Researcher: How does a small protein grip a surface that mixes prolines, aromatic rings and aliphatic side chains with lysines and arginines? That is the problem at this site on the addiction module toxin RelE from Bifidobacteriaceae, and I have a 67-residue minibinder to start from.

Target: MPKPPFYSPIYLRDVKKYKQKHYDIEQVINIVRLICNGADSRELATYRDHILKGSYKGVHELHVSADVLLLYQVKEDCIIFLRLGSHDDLF

Starting binder: MLIFLELLMSKEELEKKLEKVIKKYGLKVLKKEEKKEKDYIESKIKTNKGNIYYAYEGDVSYLAYMQ

Modeller: The binder's strands lie against the target's N-terminal stretch and neighbouring helices. All structures and outcomes here are computed, not measured in an assay. Each mutant is compared with the parent, the best design so far.

Researcher: Would ordering E57->R give me a better binder?

Modeller: No, a worse one is predicted. The binder's E57, on strand 4, packs against the target's L12 and R13 and forms a salt bridge with R13. Arginine only grazes target P9, and losing the charge pair probably contributes to the decline.

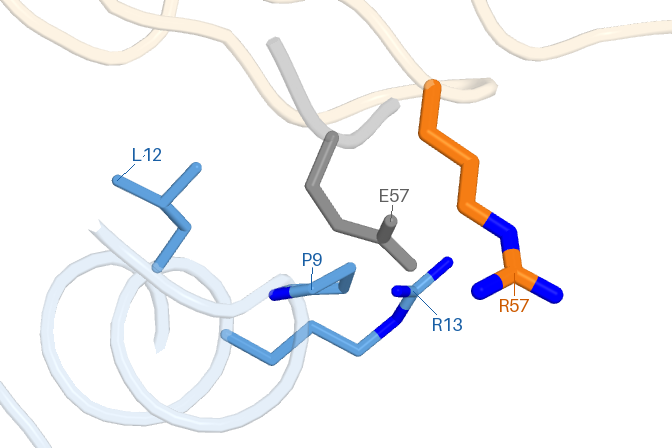
E57->R near target P9, L12 and R13, with the old side chain gray, the new one orange and the target's residues blue. The close-ups each come from a single predicted structure, whose polar contacts are dashed; some don't hold up in repeat predictions, and the text doesn't count them.

Researcher: How would you classify the effect of M66->R on binding?

Modeller: Greatly decreased, in the prediction. The binder's M66, on strand 5, rests on target P2, K3 and P4. The mutant has no reliable placement, so I can only infer that a positive charge suits two prolines and a lysine poorly.

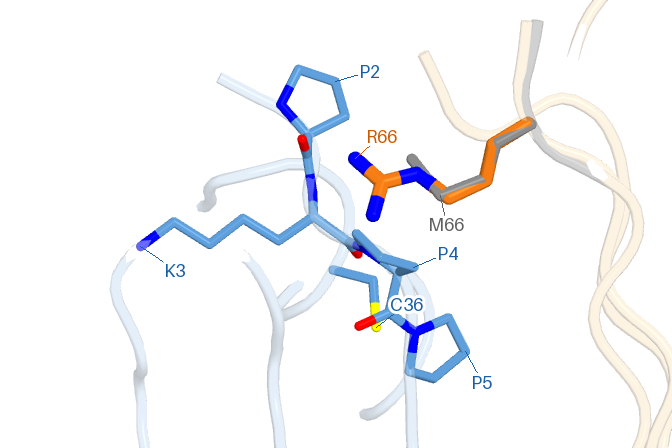
M66->R laid onto the parent's pose, near target P2, K3, P4 and P5.

Researcher: Is L2->H together with D59->F favourable or unfavourable?

Modeller: Strongly unfavourable, as modelled. The binder's L2, on strand 1, contacts target R33 and N37, while its loop residue D59 makes a salt bridge with target K16. The mutant finds no dependable binding position. Phenylalanine cannot keep that bridge, but the blame cannot be assigned to either mutation alone.

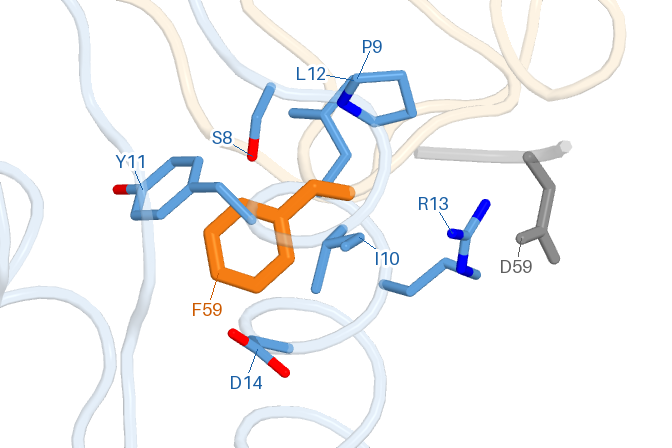
D59->F laid onto the parent's pose, near target P9, Y11, L12 and R13.

Researcher: Is V60->W an improvement or a regression?

Modeller: A large predicted regression. The binder's V60, on strand 5, sits against target K16. With tryptophan the complex is too uncertain to read; the indole may be too bulky beside that helix.

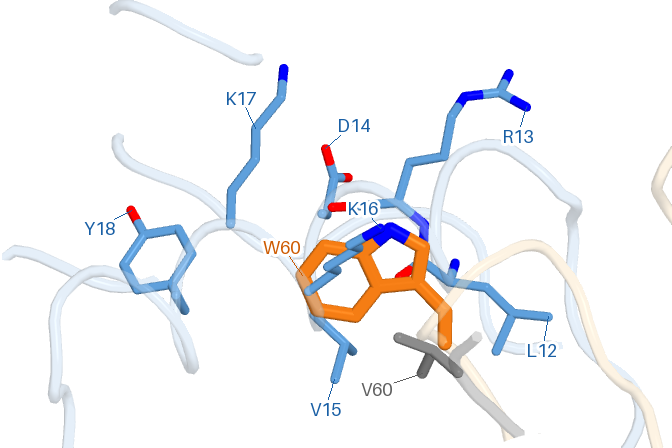
V60->W laid onto the parent's pose, near target L12, R13, V15 and K16.

Researcher: Is L2->F an upgrade over the parent?

Modeller: No, it is expected to be a sideways move. Phenylalanine keeps leucine's contact with target R33, reaches P5 and makes a backbone hydrogen bond to N37. The binder shifts, and its L5 trades target V32 and R33 for Y7, so gains and losses may cancel. The starting design remains the parent.

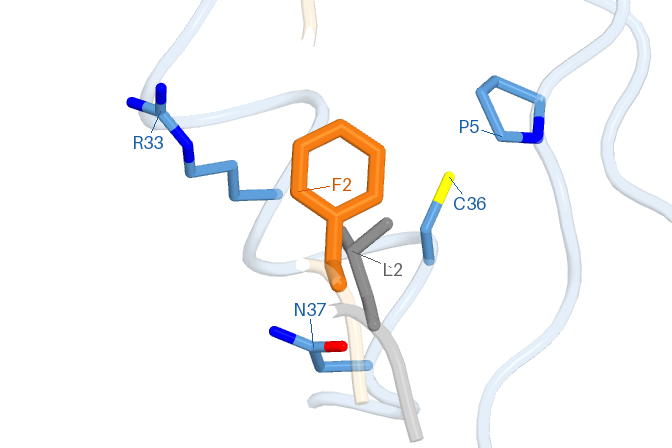
L2->F beside target P5, R33, C36 and N37.

Researcher: Is binding lower or higher after E57->A?

Modeller: Much lower, by prediction, and the arrangement becomes uncertain. Alanine has neither the charge to pair with target R13 nor glutamate's reach. Both replacements give up that salt bridge, and since alanine fares worse than arginine, repulsion cannot be the whole explanation.

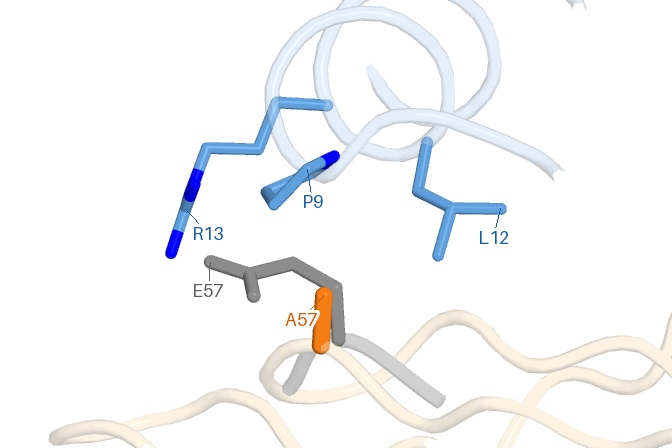
E57->A near target P9, L12 and R13.

Researcher: Would D59->W be a better binder to order?

Modeller: No, it is predicted to be far worse, with no trustworthy pose. This time the binder's aspartate is replaced on its own. Both mutants with an aromatic here do badly, which suggests that the loop needs its charge pair with target K16, cannot fit a ring, or both.

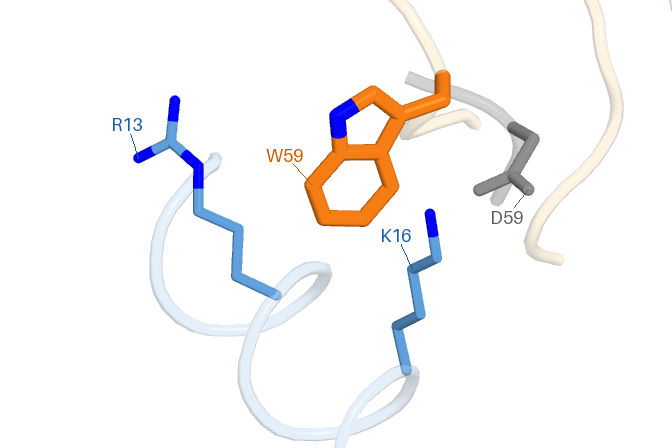
D59->W near target R13 and K16.

Researcher: Does L7->M increase binding, decrease it or leave it unchanged?

Modeller: It greatly increases predicted binding. The binder's L7, on strand 1, touches target V15, I25 and I29. Methionine keeps V15 and I29, leaves I25 and picks up Y7 and L12; its flexible, unbranched chain plausibly fits this hydrophobic patch better. Nearby, binder L2 gains target P5 and C36, while binder L5 loses R33 and binder M9 loses K19. This mutant becomes the parent.

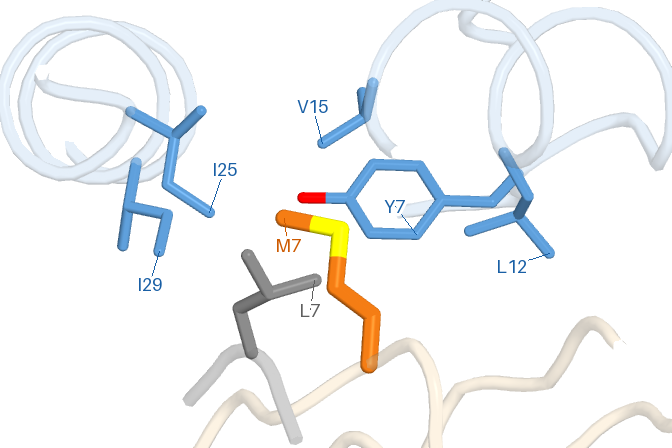
L7->M among target Y7, L12, V15, I25 and I29.

Researcher: Are L5->T and E42->R, taken together, favourable or unfavourable?

Modeller: Favourable, as computed. On strand 1, the binder's L5 packs against target Y7 and V32, whereas threonine hydrogen-bonds to Y7. On strand 3, binder E42 hardly reaches target F6, whereas arginine lies against it, as suits a long cationic side chain beside an aromatic ring. Binder Y40 also gains a hydrogen bond to the backbone of target Y7. Neither mutation can take sole credit, and both pass into the new parent.

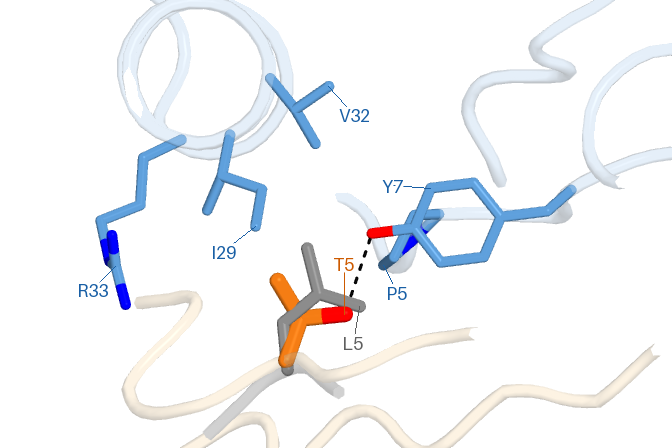
L5->T near target P5, Y7, I29, V32 and R33.

Researcher: Is T5->V an improvement or a regression from there?

Modeller: Neither; it is predicted to perform on par. Valine has threonine's shape without the hydroxyl, and it packs on target Y7 instead of hydrogen-bonding. That bond therefore looks dispensable, though new backbone hydrogen bonds from binder E57 and Y62 may compensate. The parent keeps threonine.

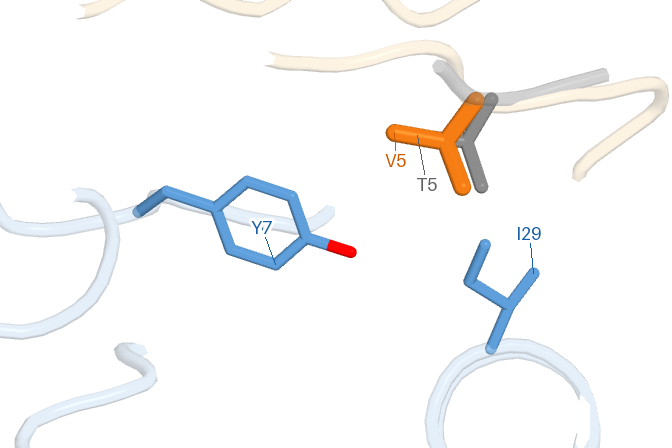
T5->V beside target Y7 and I29.

Researcher: Is Y62->F an upgrade?

Modeller: No, a sideways move in the prediction. The binder's Y62, on strand 5, lies against target Y7 and L12. Phenylalanine keeps both and adds F6, so the tyrosine hydroxyl seems to contribute little in this parent.

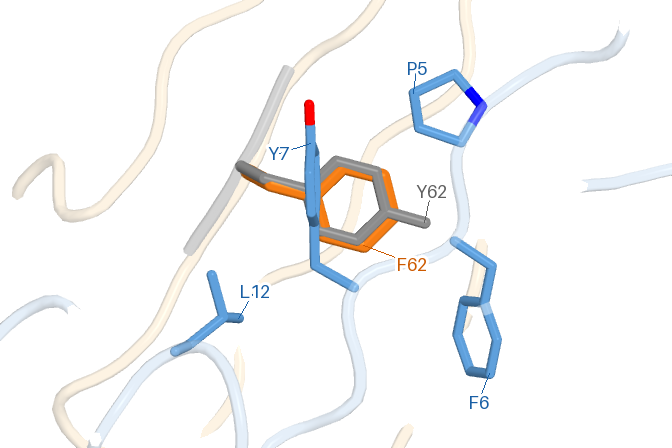
Y62->F near target P5, F6, Y7 and L12.

Researcher: Does Y62->H leave binding lower or higher?

Modeller: Lower, as modelled. Histidine touches target F6 and Y7 but lets go of L12, and binder V60 loses its contact with target R13. Those lost contacts along the helix may be the cost. Tyrosine stays.

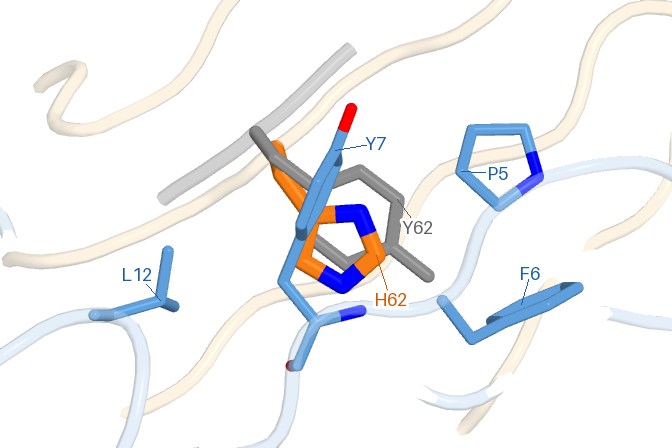
Y62->H near target P5, F6, Y7 and L12.

Researcher: Would I get a better binder by ordering R42->K?

Modeller: No, an equivalent one is expected. Lysine rests on target F6 just as arginine does, suggesting that either long, positive side chain serves. The parent retains arginine.

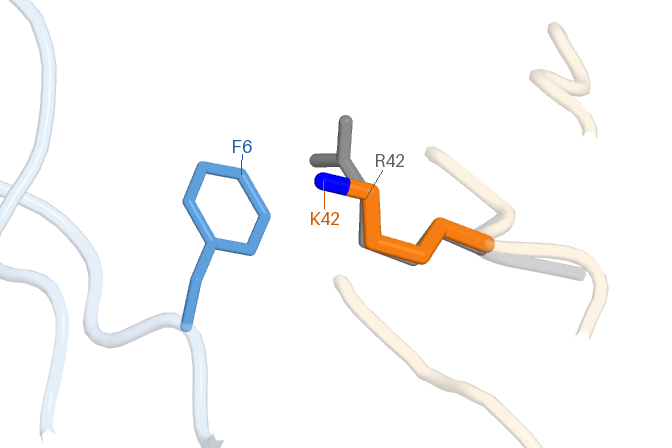
R42->K beside target F6.

Researcher: How do you classify the effect of L8->G on binding?

Modeller: Increased, according to the prediction. The binder's L8, on strand 1, packs against target L12, V15 and K16, while glycine only skims these and K19. Next door, binder M7 gives up target L12 and I29 but gains Y11 and a backbone hydrogen bond to K19. Removing the side chain may let the strand settle more comfortably against the helix. This is the new parent.

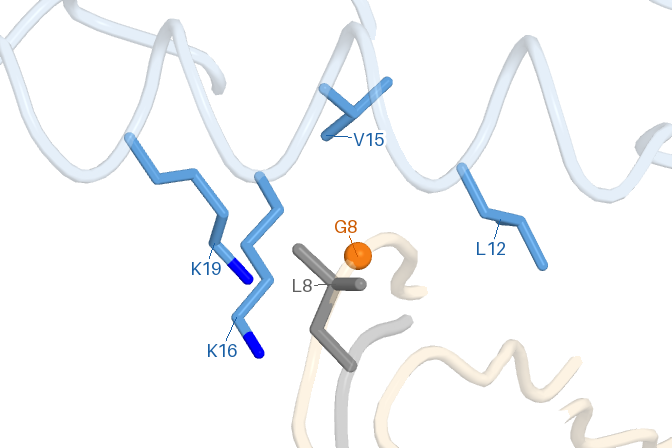
L8->G near target L12, V15, K16 and K19.

Researcher: Is the pair T5->G and R42->H favourable or unfavourable?

Modeller: It is predicted to be unfavourable. Glycine loses threonine's hydrogen bond to target Y7 and merely brushes I29, while histidine has no consistent target contact where arginine covers F6. Binder M7 gains target I29 and V32, evidently without making up the difference. Either mutation could be responsible, and neither is kept.

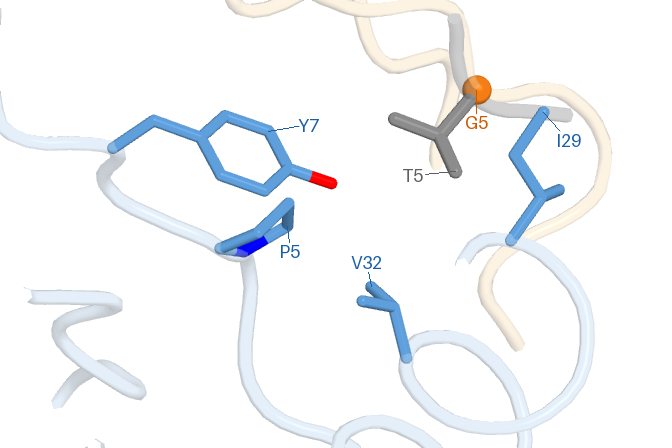
T5->G near target P5, Y7, I29 and V32.

Researcher: Is M1->G an improvement or a regression?

Modeller: Neither; computed binding is on par. The binder's first residue makes only glancing contact with target P2 and N37, as methionine or glycine, so there is probably little to lose. Methionine stays.

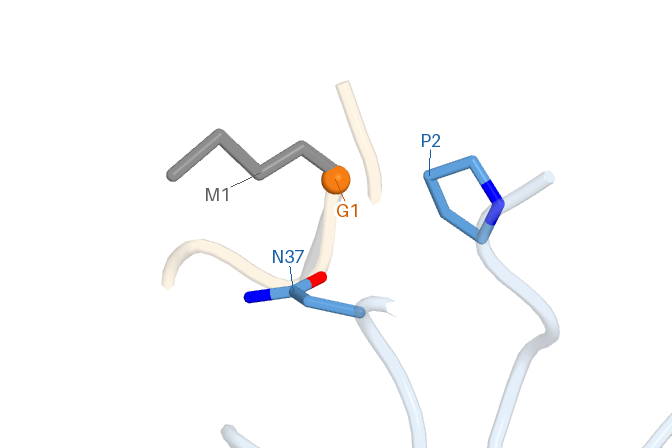
M1->G near target P2 and N37.

Researcher: Is Y62->S an upgrade over the parent?

Modeller: No, it is modelled as a sideways move. Serine still touches target Y7 and L12, although binder Y40 loses its contact with L12. A ring therefore seems unnecessary here. Tyrosine, phenylalanine and serine all reach L12 and histidine does not, which fits the outcomes, though the contacts don't explain why so small a residue suffices. The parent is unchanged.

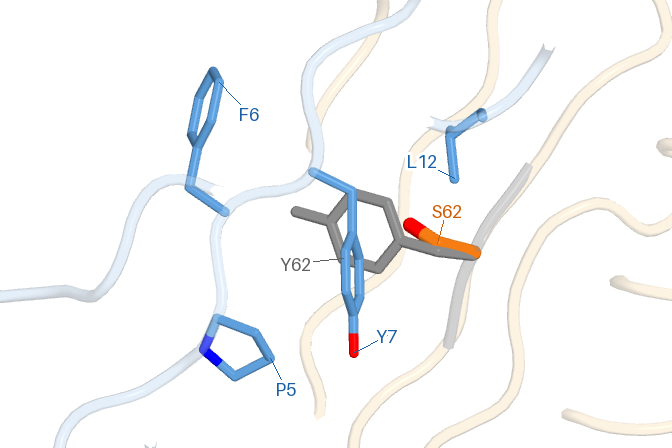
Y62->S near target P5, F6, Y7 and L12.

Researcher: Which design is best overall?

Modeller: The one carrying L5->T, L7->M, L8->G and E42->R. It is predicted to bind far better than the start, and its interface is modelled with confidence.

Final binder: MLIFTEMGMSKEELEKKLEKVIKKYGLKVLKKEEKKEKDYIRSKIKTNKGNIYYAYEGDVSYLAYMQ

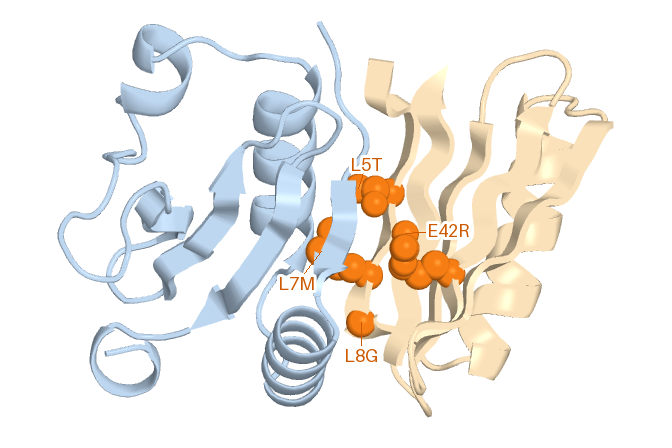
The whole final complex, with the target pale blue, the binder pale orange and the side chains that differ from the start as orange spheres.

Researcher: So what does this target want from a binder?

Modeller: The predictions favor acidic residues at binder positions 57 and 59, paired with target R13 and K16, with a compact valine at 60. They favor methionine at 66 against the target's proline-rich tip, and methionine at 7 against target Y7, Y11 and V15, with glycine beside it at 8. Threonine or valine serves at 5, facing target Y7, and arginine or lysine at 42, facing F6. Binder Y40, Y53 and A64 also line the interface, but no mutant probes them. There is latitude at binder positions 1, 2 and 62, where glycine, phenylalanine, and phenylalanine or serine respectively look neutral.

The predictions argue against removing either acid, placing tryptophan at 60, arginine at 66 or histidine at 62, or combining glycine at 5 with histidine at 42.